The target is integration host factor subunit alpha, from Bacillota; the chain shown may be one domain of it.

Target sequence: MASTNEVVYKKDLVVELAEKENLTKVEAERRIDVVFDMVTEKLEAGKDVKLANFFNFFNRKRGEKKAKNPQTGEDMIIHATKTVVAKMTKPLKDRIQGKK

Starting binder, a 76-residue minibinder and the first reference: SEEAMKIIEEMIDYVFENADKISADQVNDLLDQGEDIYYDIMNEADDGEMSDEEIEKKFRKKLEAFAKLVIKIFNQ

Predicted complex (target, then binder):
């Protein structure tokens, strides 16, 4: 089923931050970018990032492994991968459910 | 919890160690499902509100279903 939810983009958050903190949009964007860049740098370095009341981000790595196609017998490579898994903290889950 | 984490880790390790016996798509699908369970358990344990026994009970059905899926895939 396709989503019909309203979408909030980074630019919308920049405008809201500028209003809430009495900043120019340029300065608000810079502050938002610094925070996300710091998070990205930690994840890129292979670290987990745990943000209280928000999300926990875990680094996941899989090693490369040789496999076979059981139908053809041909060798295949399952390539090594790195990705990030994001899970909501319990306080965030509770807020979404209306439990506060 | 230590026990729930041990169970899921063993199943993930089994799939990875026996990857040459099934298709690459099946390996990737099983690893994706297993790791999703693994990180759900880790996230609950990190939260600290549930005991190891409570976490084990919460994930019991998911672990049993995943074990059955692994057995099914490797026996076909």

Every structure and every effect on binding described here is computed by a model; none is measured.

The first mutant is I22S/A24V/L31Q/E35Y. In the reference, Ile22, in a loop, lies at the margin of target Lys68 and Pro70. The other three sit on helix 2: Ala24 packs against Met76, Leu31 against Arg62, and Glu35 both packs on and forms salt bridges with Arg60 and Arg62. The I22S/A24V/L31Q/E35Y change is predicted to hurt binding, and the reference stands. The modelled complex has no dependable arrangement, so no new contacts can be read. One likely factor is the E35Y swap, which removes a negative charge facing two arginines, though four swaps came together.

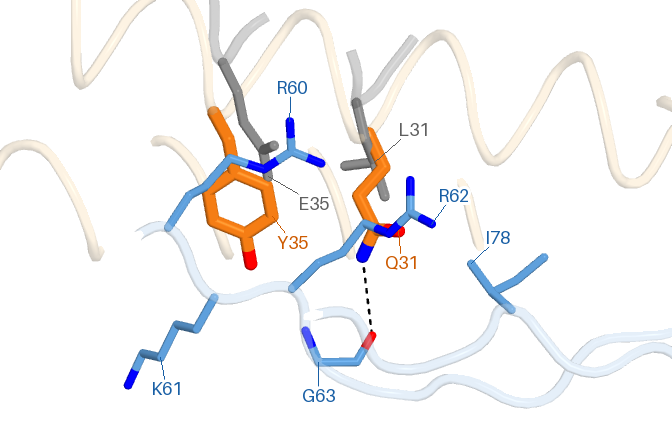
E35Y and L31Q near target residues Arg60, Lys61, Arg62, Gly63 and Ile78, with the old side chains in gray, the new ones in orange and the target in blue. Each close-up shows one of several predicted models, with close polar atoms joined by dashes; the discussion ignores those that don't recur across predictions.

The next mutant, L31I/D32E/E35Y/D46Y, stays on helix 2. Leu31 packs against target Arg62; Asp32 and Glu35 form salt bridges with Arg60 and Arg62; Asp46 packs on and pairs with Lys50. Status of L31I/D32E/E35Y/D46Y: predicted affinity much diminished versus the reference, which is kept. Again the modelled interface is too uncertain to show replacement contacts. Two of the swaps trade an acid for an uncharged tyrosine opposite basic residues, a plausible part of the loss, but the individual shares are unknown.

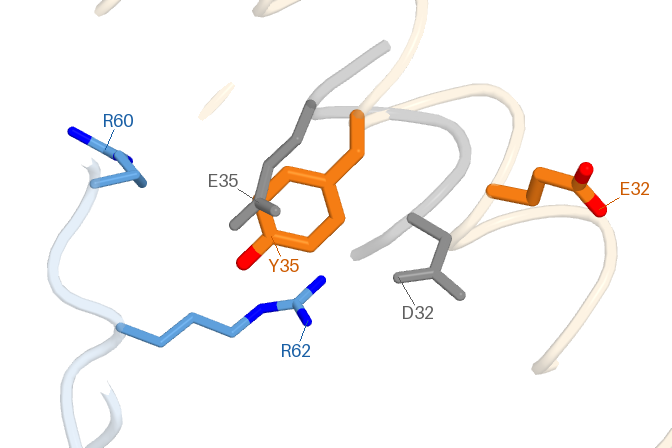
E35Y and D32E beside target residues Arg60 and Arg62.

The mutant F16W/N28L changes one residue on each of the first two helices. Phe16, on helix 1, packs against target Gly63 and Lys65, while Asn28, on helix 2, only grazes Arg62 and Ile78. The F16W/N28L mutant should bind the target more tightly than the reference, by prediction, and it becomes the new reference. Trp16 now reaches Glu64 as well, and its backbone hydrogen-bonds to Lys65; Leu28 packs on Ile78. Nearby, Ile22 and Ala24 gain backbone-to-backbone hydrogen bonds with Lys68. The larger aromatic ring and the nonpolar leucine probably both add contact, though the pair was not separated.

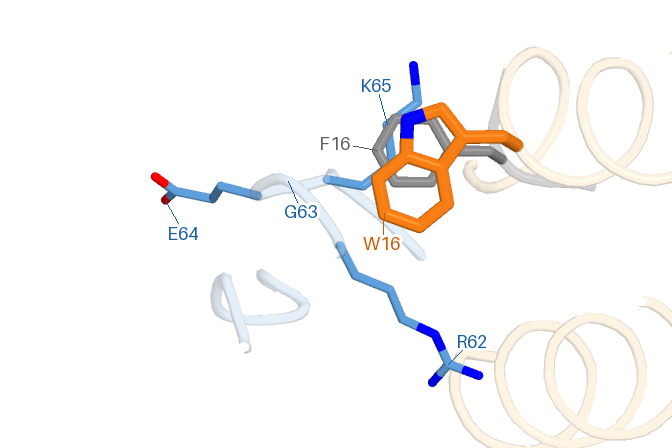
F16W beside target residues Arg62, Gly63, Glu64 and Lys65.

The mutant S23T/M50L alters two loop positions. Ser23 packs against target Pro70; Met50 has no lasting contact with the target. It seems that S23T/M50L, when placed in the reference, is favorable to predicted binding, so both swaps are carried forward. Yet Thr23 still packs on Pro70 and Leu50 still touches nothing consistently. The listed contacts therefore don't explain the gain.

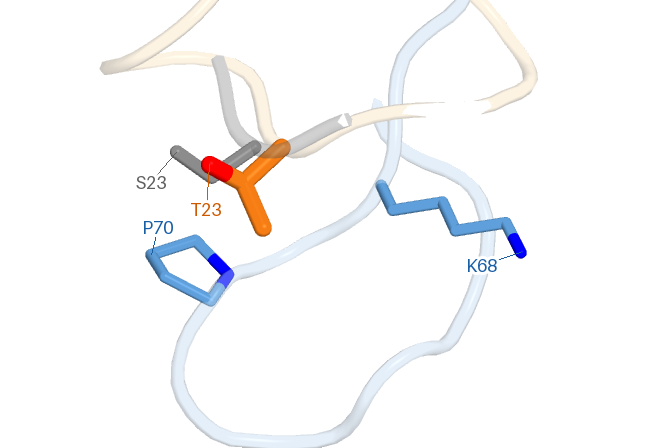
S23T beside target residues Lys68 and Pro70.

The mutant A24L/Y39L places leucine at two helix 2 positions. Ala24 packs on target Met76 and Ile78 and shares a backbone-to-backbone hydrogen bond with Lys68. Tyr39 packs against Phe58, Arg60, Val85 and Lys87. The predicted affinity of the A24L/Y39L mutant, set against the reference, comes out far behind, and the swaps are dropped. Leu24 keeps its two packing partners but loses the hydrogen bond, and Leu39 loses Arg60. At a distance, Trp16 and Asp20 lose their backbone hydrogen bonds to Lys65 and Lys66. Leucine's extra bulk at position 24 may disturb this close backbone pairing, but Y39L could contribute too.

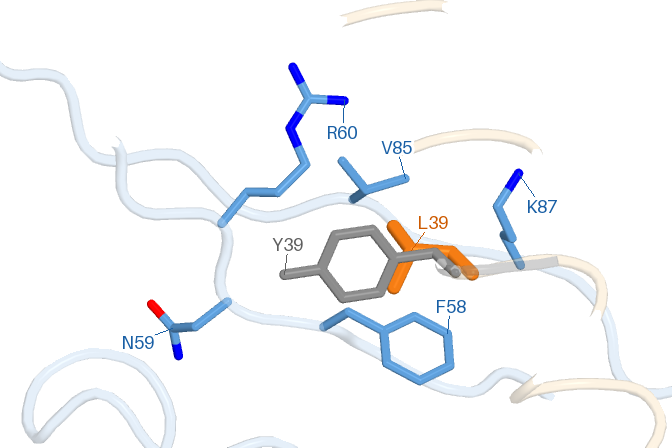
Y39L among target residues Phe58, Asn59, Arg60, Val85 and Lys87.

The mutant V27L/L31F/Y39V/D47E also works along helix 2. Val27 packs on target Ile78, Leu31 on Arg62, and Tyr39 on Phe58, Arg60, Val85 and Lys87. Asp47 packs on Lys90, and its side chain hydrogen-bonds to that residue's backbone. Scored for predicted binding, the V27L/L31F/Y39V/D47E mutant earns a strongly detrimental verdict, and the reference is unchanged. No trustworthy arrangement remains from which to read new contacts. Valine is much smaller than tyrosine and has no ring, so lost coverage at position 39 is one possible cause among four.

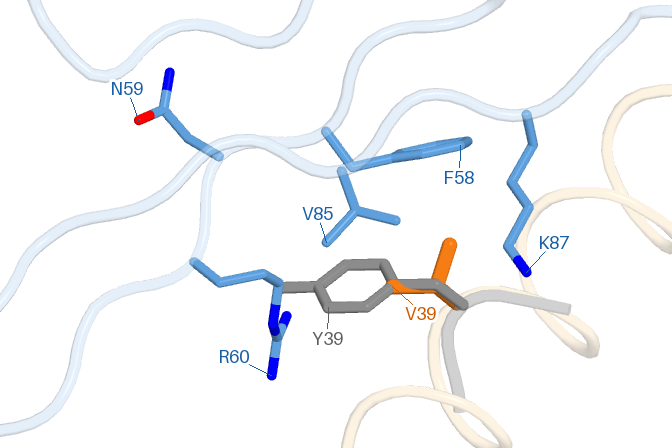
Y39V among target residues Phe58, Asn59, Arg60, Val85 and Lys87.

The mutant K21W/Y39W/D47F/E49I spans more of the binder. Lys21, on helix 1, only skims target Lys68. On helix 2, Tyr39 packs on Phe58, Arg60, Val85 and Lys87, and Asp47 contacts Lys90 through packing and a hydrogen bond to its backbone. Glu49, in the following loop, packs on and forms a salt bridge with Lys90. The K21W/Y39W/D47F/E49I change is predicted to hurt binding badly, so nothing is carried forward. The model offers no settled pose. Removing both acids near Lys90 likely costs favorable charge, but the two new tryptophans may matter as well.

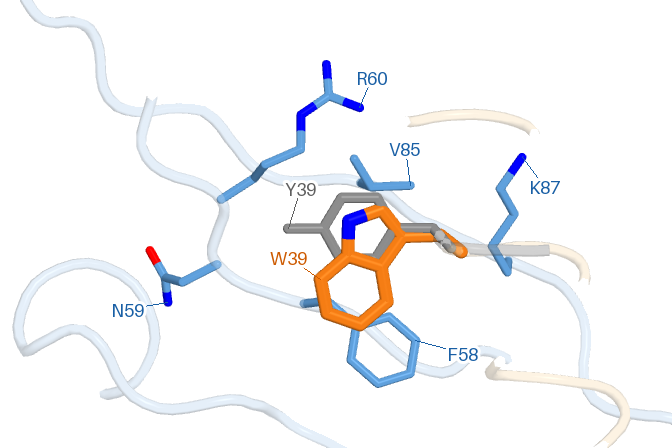
Y39W among target residues Phe58, Asn59, Arg60, Val85 and Lys87.

The mutant T23E/D40Q/N43L/D47W begins in the loop, where Thr23 packs on target Pro70. On helix 2, Asp40 packs on and forms a salt bridge with Lys87. Asn43 packs on Lys87 too, and hydrogen-bonds to Asn56 and to the backbone of Met88; Asp47 packs on Lys90 and hydrogen-bonds to its backbone. Status of T23E/D40Q/N43L/D47W: predicted affinity far below the reference, which stays in place. The new contacts can't be assigned with any assurance. Loss of the acids facing Lys87 and Lys90 is a reasonable suspect, while the effect of N43L alone stays open.

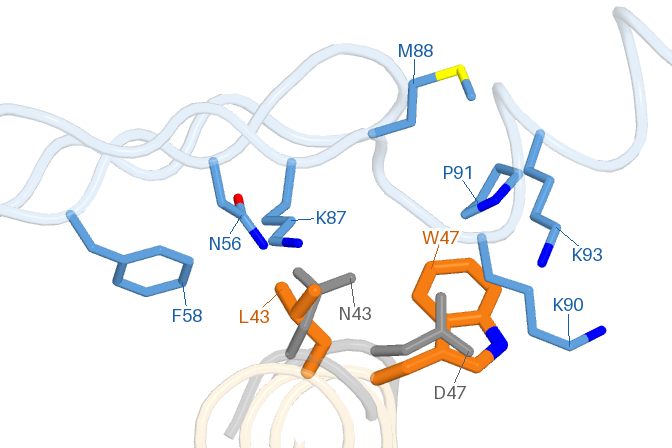
N43L and D47W near target residues Asn56, Phe58, Lys87, Met88, Lys90, Pro91 and Lys93.

The mutant L31K/E35G returns to the arginine-facing stretch of helix 2. Leu31 packs on target Arg62; Glu35 packs on Arg60 and forms salt bridges with Arg60 and Arg62. The L31K/E35G mutant should bind the target much less tightly than the reference, the model predicts, and is set aside. The backbone of Lys31 gains a hydrogen bond to Arg60, but its positive charge sits close to that same arginine, and Gly35 has only slight contact there. Adding a positive charge while deleting a negative one probably makes this basic surface harder to hold.

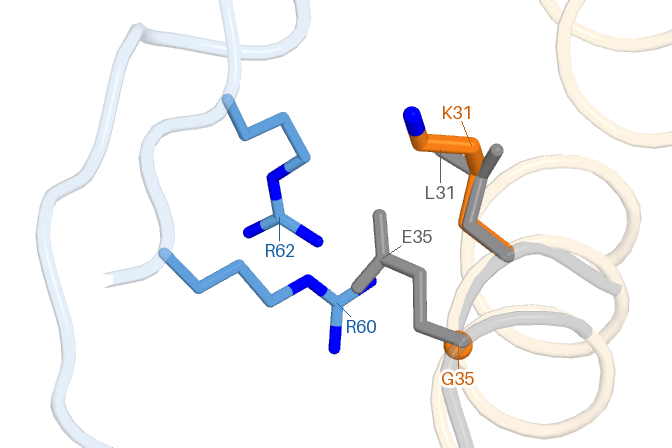
L31K and E35G beside target residues Arg60 and Arg62.

The mutant D20E/N43V pairs a helix 1 swap with one on helix 2. Asp20 packs on target Lys66 and shares a backbone-to-backbone hydrogen bond with it. Asn43 hydrogen-bonds to Asn56 and to the backbone of Met88, and packs on Lys87. It seems that D20E/N43V, when placed in the reference, is favorable to predicted binding, and this mutant becomes the new reference. Glu20 keeps both contacts with Lys66. Val43 gives up the hydrogen bonds and instead packs on Phe58 and Thr89. Nonpolar contact with Phe58 may repay the lost polar contacts, although D20E could share the credit.

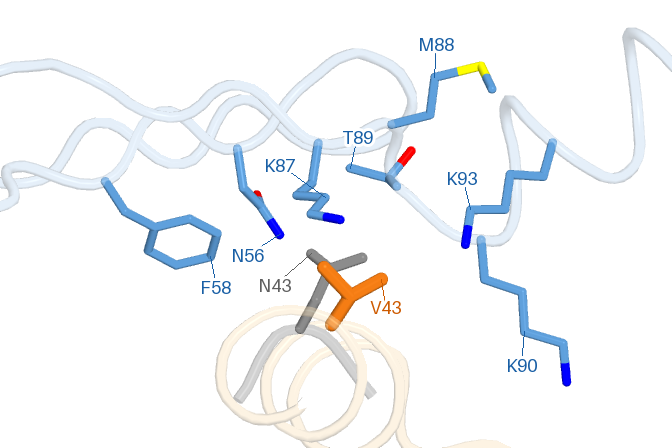
N43V among target residues Asn56, Phe58, Lys87, Met88, Thr89, Lys90 and Lys93.

The mutant L28S/Y39F changes two helix 2 residues. Leu28 packs on target Ile78, and Tyr39 packs on Phe58, Val85 and Lys87. The predicted affinity of the L28S/Y39F mutant, set against the reference, comes out behind, and Leu28 and Tyr39 are retained. Ser28 loses Ile78 and merely brushes Arg62, whereas Phe39 keeps all three packing partners. The small, polar serine is a likely source of the loss, but a cost from removing tyrosine's hydroxyl can't be excluded.

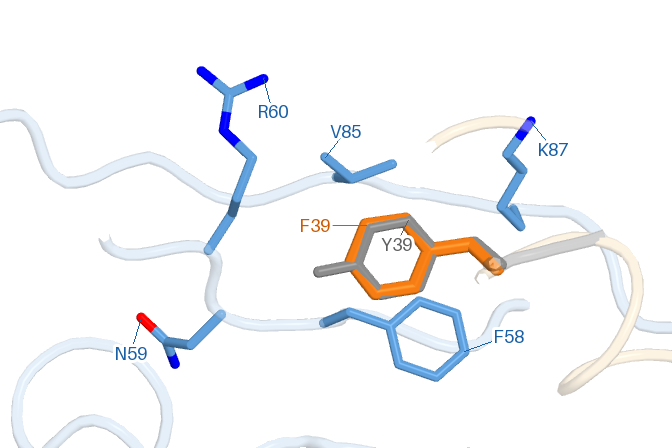
Y39F among target residues Phe58, Asn59, Arg60, Val85 and Lys87.

The mutant E20D/D47M again touches helices 1 and 2. Glu20 packs on target Lys66 and shares a backbone-to-backbone hydrogen bond with it; Asp47 packs on Lys90. Scored for predicted binding, the E20D/D47M mutant receives a detrimental verdict, and the reference remains. Asp20 makes the same contacts as Glu20. Met47 packs on Lys90 and adds Pro91, while Val43 loses Thr89. The extra contact evidently doesn't compensate, perhaps because methionine lacks the negative charge that suits Lys90.

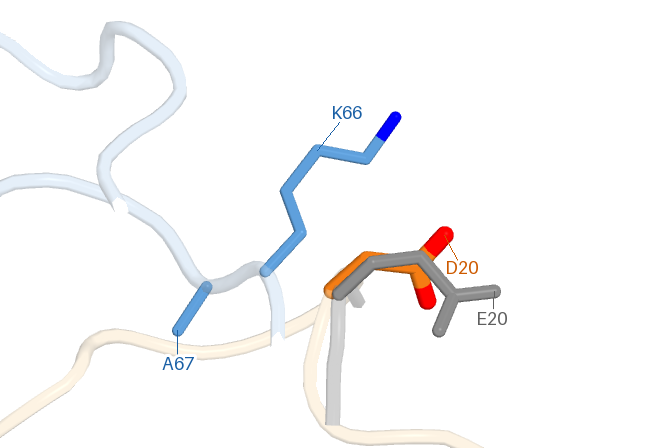
E20D beside target residues Lys66 and Ala67.

The mutant E17Q/A24G pairs Glu17 on helix 1, at the fringe of target Lys65, with Ala24 on helix 2. Ala24 packs on Met76 and Ile78 and shares a backbone-to-backbone hydrogen bond with Lys68. The E17Q/A24G change is predicted to hurt binding, and neither swap is kept. Gln17 stays at the fringe of Lys65. Gly24 retains the hydrogen bond but loses both packing contacts, and Thr23 no longer packs on Lys68. Losing alanine's small nonpolar side chain probably contributes, as may losing the charge at position 17.

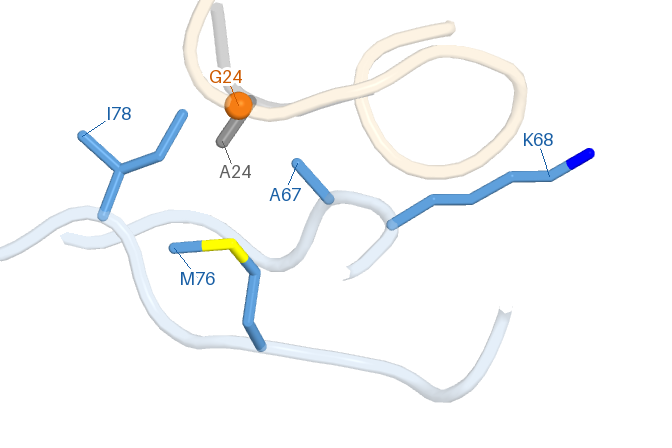
A24G beside target residues Ala67, Lys68, Met76 and Ile78.

The mutant E9Q/E17D/L31M/E44D makes four mostly conservative swaps. On helix 1, Glu9 has no lasting target contact and Glu17 sits at the edge of target Lys65. On helix 2, Leu31 packs on Arg62 and Glu44 lies at the edge of Lys90. Status of E9Q/E17D/L31M/E44D: predicted affinity improved over the reference, so all four swaps are adopted. The contacts offer no explanation: positions 9, 17 and 44 look unchanged, Met31 touches Arg62 less than leucine did, and Trp16 loses Glu64.

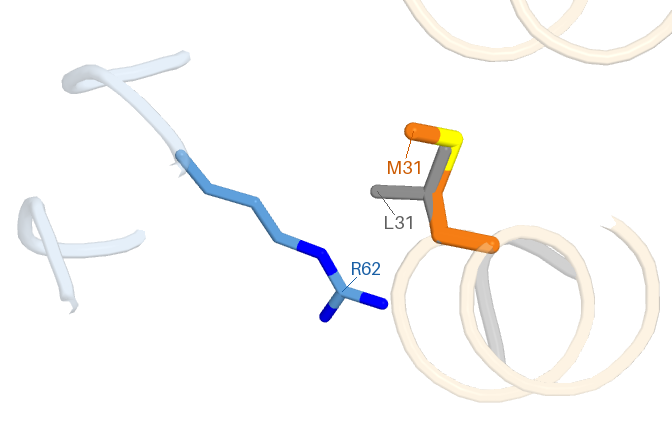
L31M beside target residue Arg62.

The mutant E3R/F59Y alters Glu3 on helix 1 and Phe59 on helix 3, neither of which has a lasting contact with the target. The E3R/F59Y mutant should bind the target about as well as the reference, by prediction, and the reference is left as it is. Arg3 and Tyr59 make no lasting contacts either, which fits positions away from the interface.

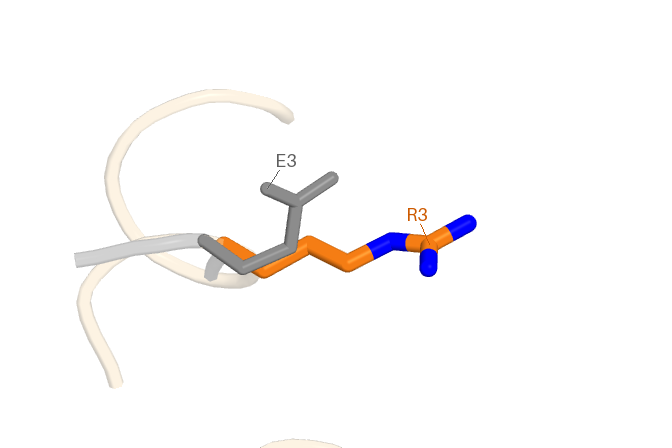
E3R, with no target residue close enough to be drawn.

The mutant W16K/E20G/M31I/V43D draws on both helices. Trp16 packs on target Lys65, and its backbone hydrogen-bonds to the same residue. Glu20 packs on Lys66 and shares a backbone-to-backbone hydrogen bond with it. Met31 grazes Arg62, and Val43 packs on Phe58, Lys87 and Thr89. It seems that W16K/E20G/M31I/V43D, when placed in the reference, is highly unfavorable to predicted binding, and the reference is kept. The modelled partners no longer hold a reliable arrangement. Lysine at position 16 would put a positive charge near Lys65, a probable handicap, though any of the four swaps could be involved.

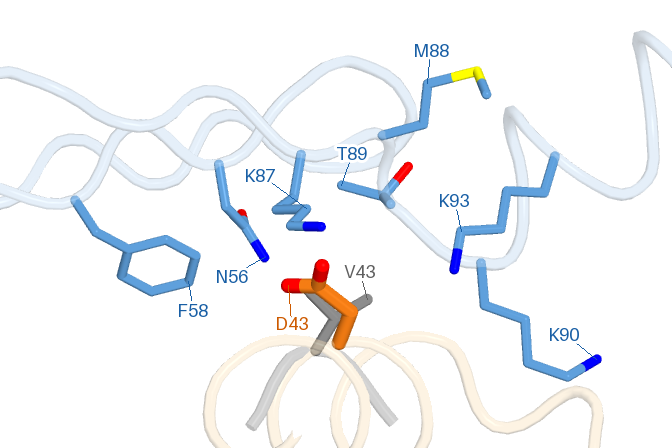
V43D laid onto the earlier design's pose, with target residues Asn56, Phe58, Lys87, Met88, Thr89, Lys90 and Lys93.

The best design is therefore the E9Q/E17D/L31M/E44D mutant, together with the swaps carried into it: F16W, D20E, S23T, N28L, N43V and M50L. Its predicted binding is far better than that of the starting design.

Best design: SEEAMKIIQEMIDYVWDNAEKITADQVLDLMDQGEDIYYDIMVDADDGELSDEEIEKKFRKKLEAFAKLVIKIFNQ

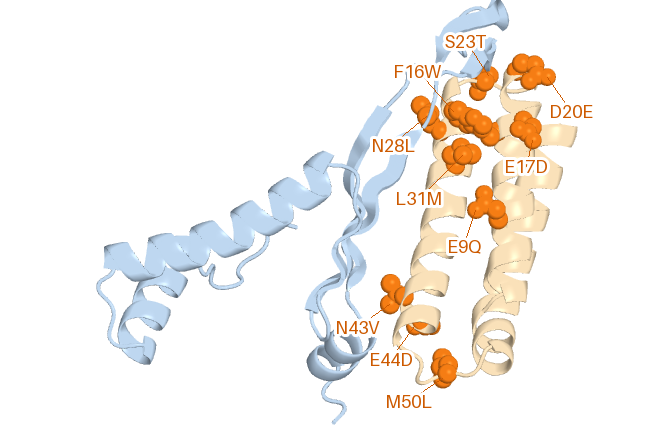
The whole final complex, with the target in pale blue, the binder in pale orange and the side chains that differ from the start as orange spheres.

This target presents a strongly basic surface with nonpolar patches, and the predictions favor a binder that answers both. Acids suit the positions facing its lysines and arginines: Asp32 and Glu35 pair with Arg60 and Arg62, Asp36 and Asp40 with Lys87, Asp46 with Lys50, and Glu49 with Lys90, while Asp47 packs on Lys90. Every tested mutant that removes one of the acids at 35, 40, 46, 47 or 49 is predicted to lose, always alongside other swaps. Even the acid-for-acid swaps D32E and D47E appear only in losing groups, so charge alone may not suffice.

Nonpolar side chains suit the patches between. Trp16 lies along Lys65, Val27 and Leu28 cover Ile78, and Met42 and Val43 meet Phe58. Position 24 favors alanine: valine, leucine and glycine all occur in losing mutants, which hints that both more bulk and less are unwelcome. Position 39 favors tyrosine, since leucine, valine, tryptophan and phenylalanine all fall behind, though never tested alone. Position 31 tolerates leucine or methionine, while its other replacements appear only in losing groups.

Things to avoid are positive charge facing the basic strands, loss of acids near the lysines and arginines, and small or polar residues where Ile78 needs cover. Added contact is no guarantee, as D47M shows, and some predicted gains, such as S23T/M50L, have no visible cause. Because swaps were always made in groups, these are preferences to test one position at a time.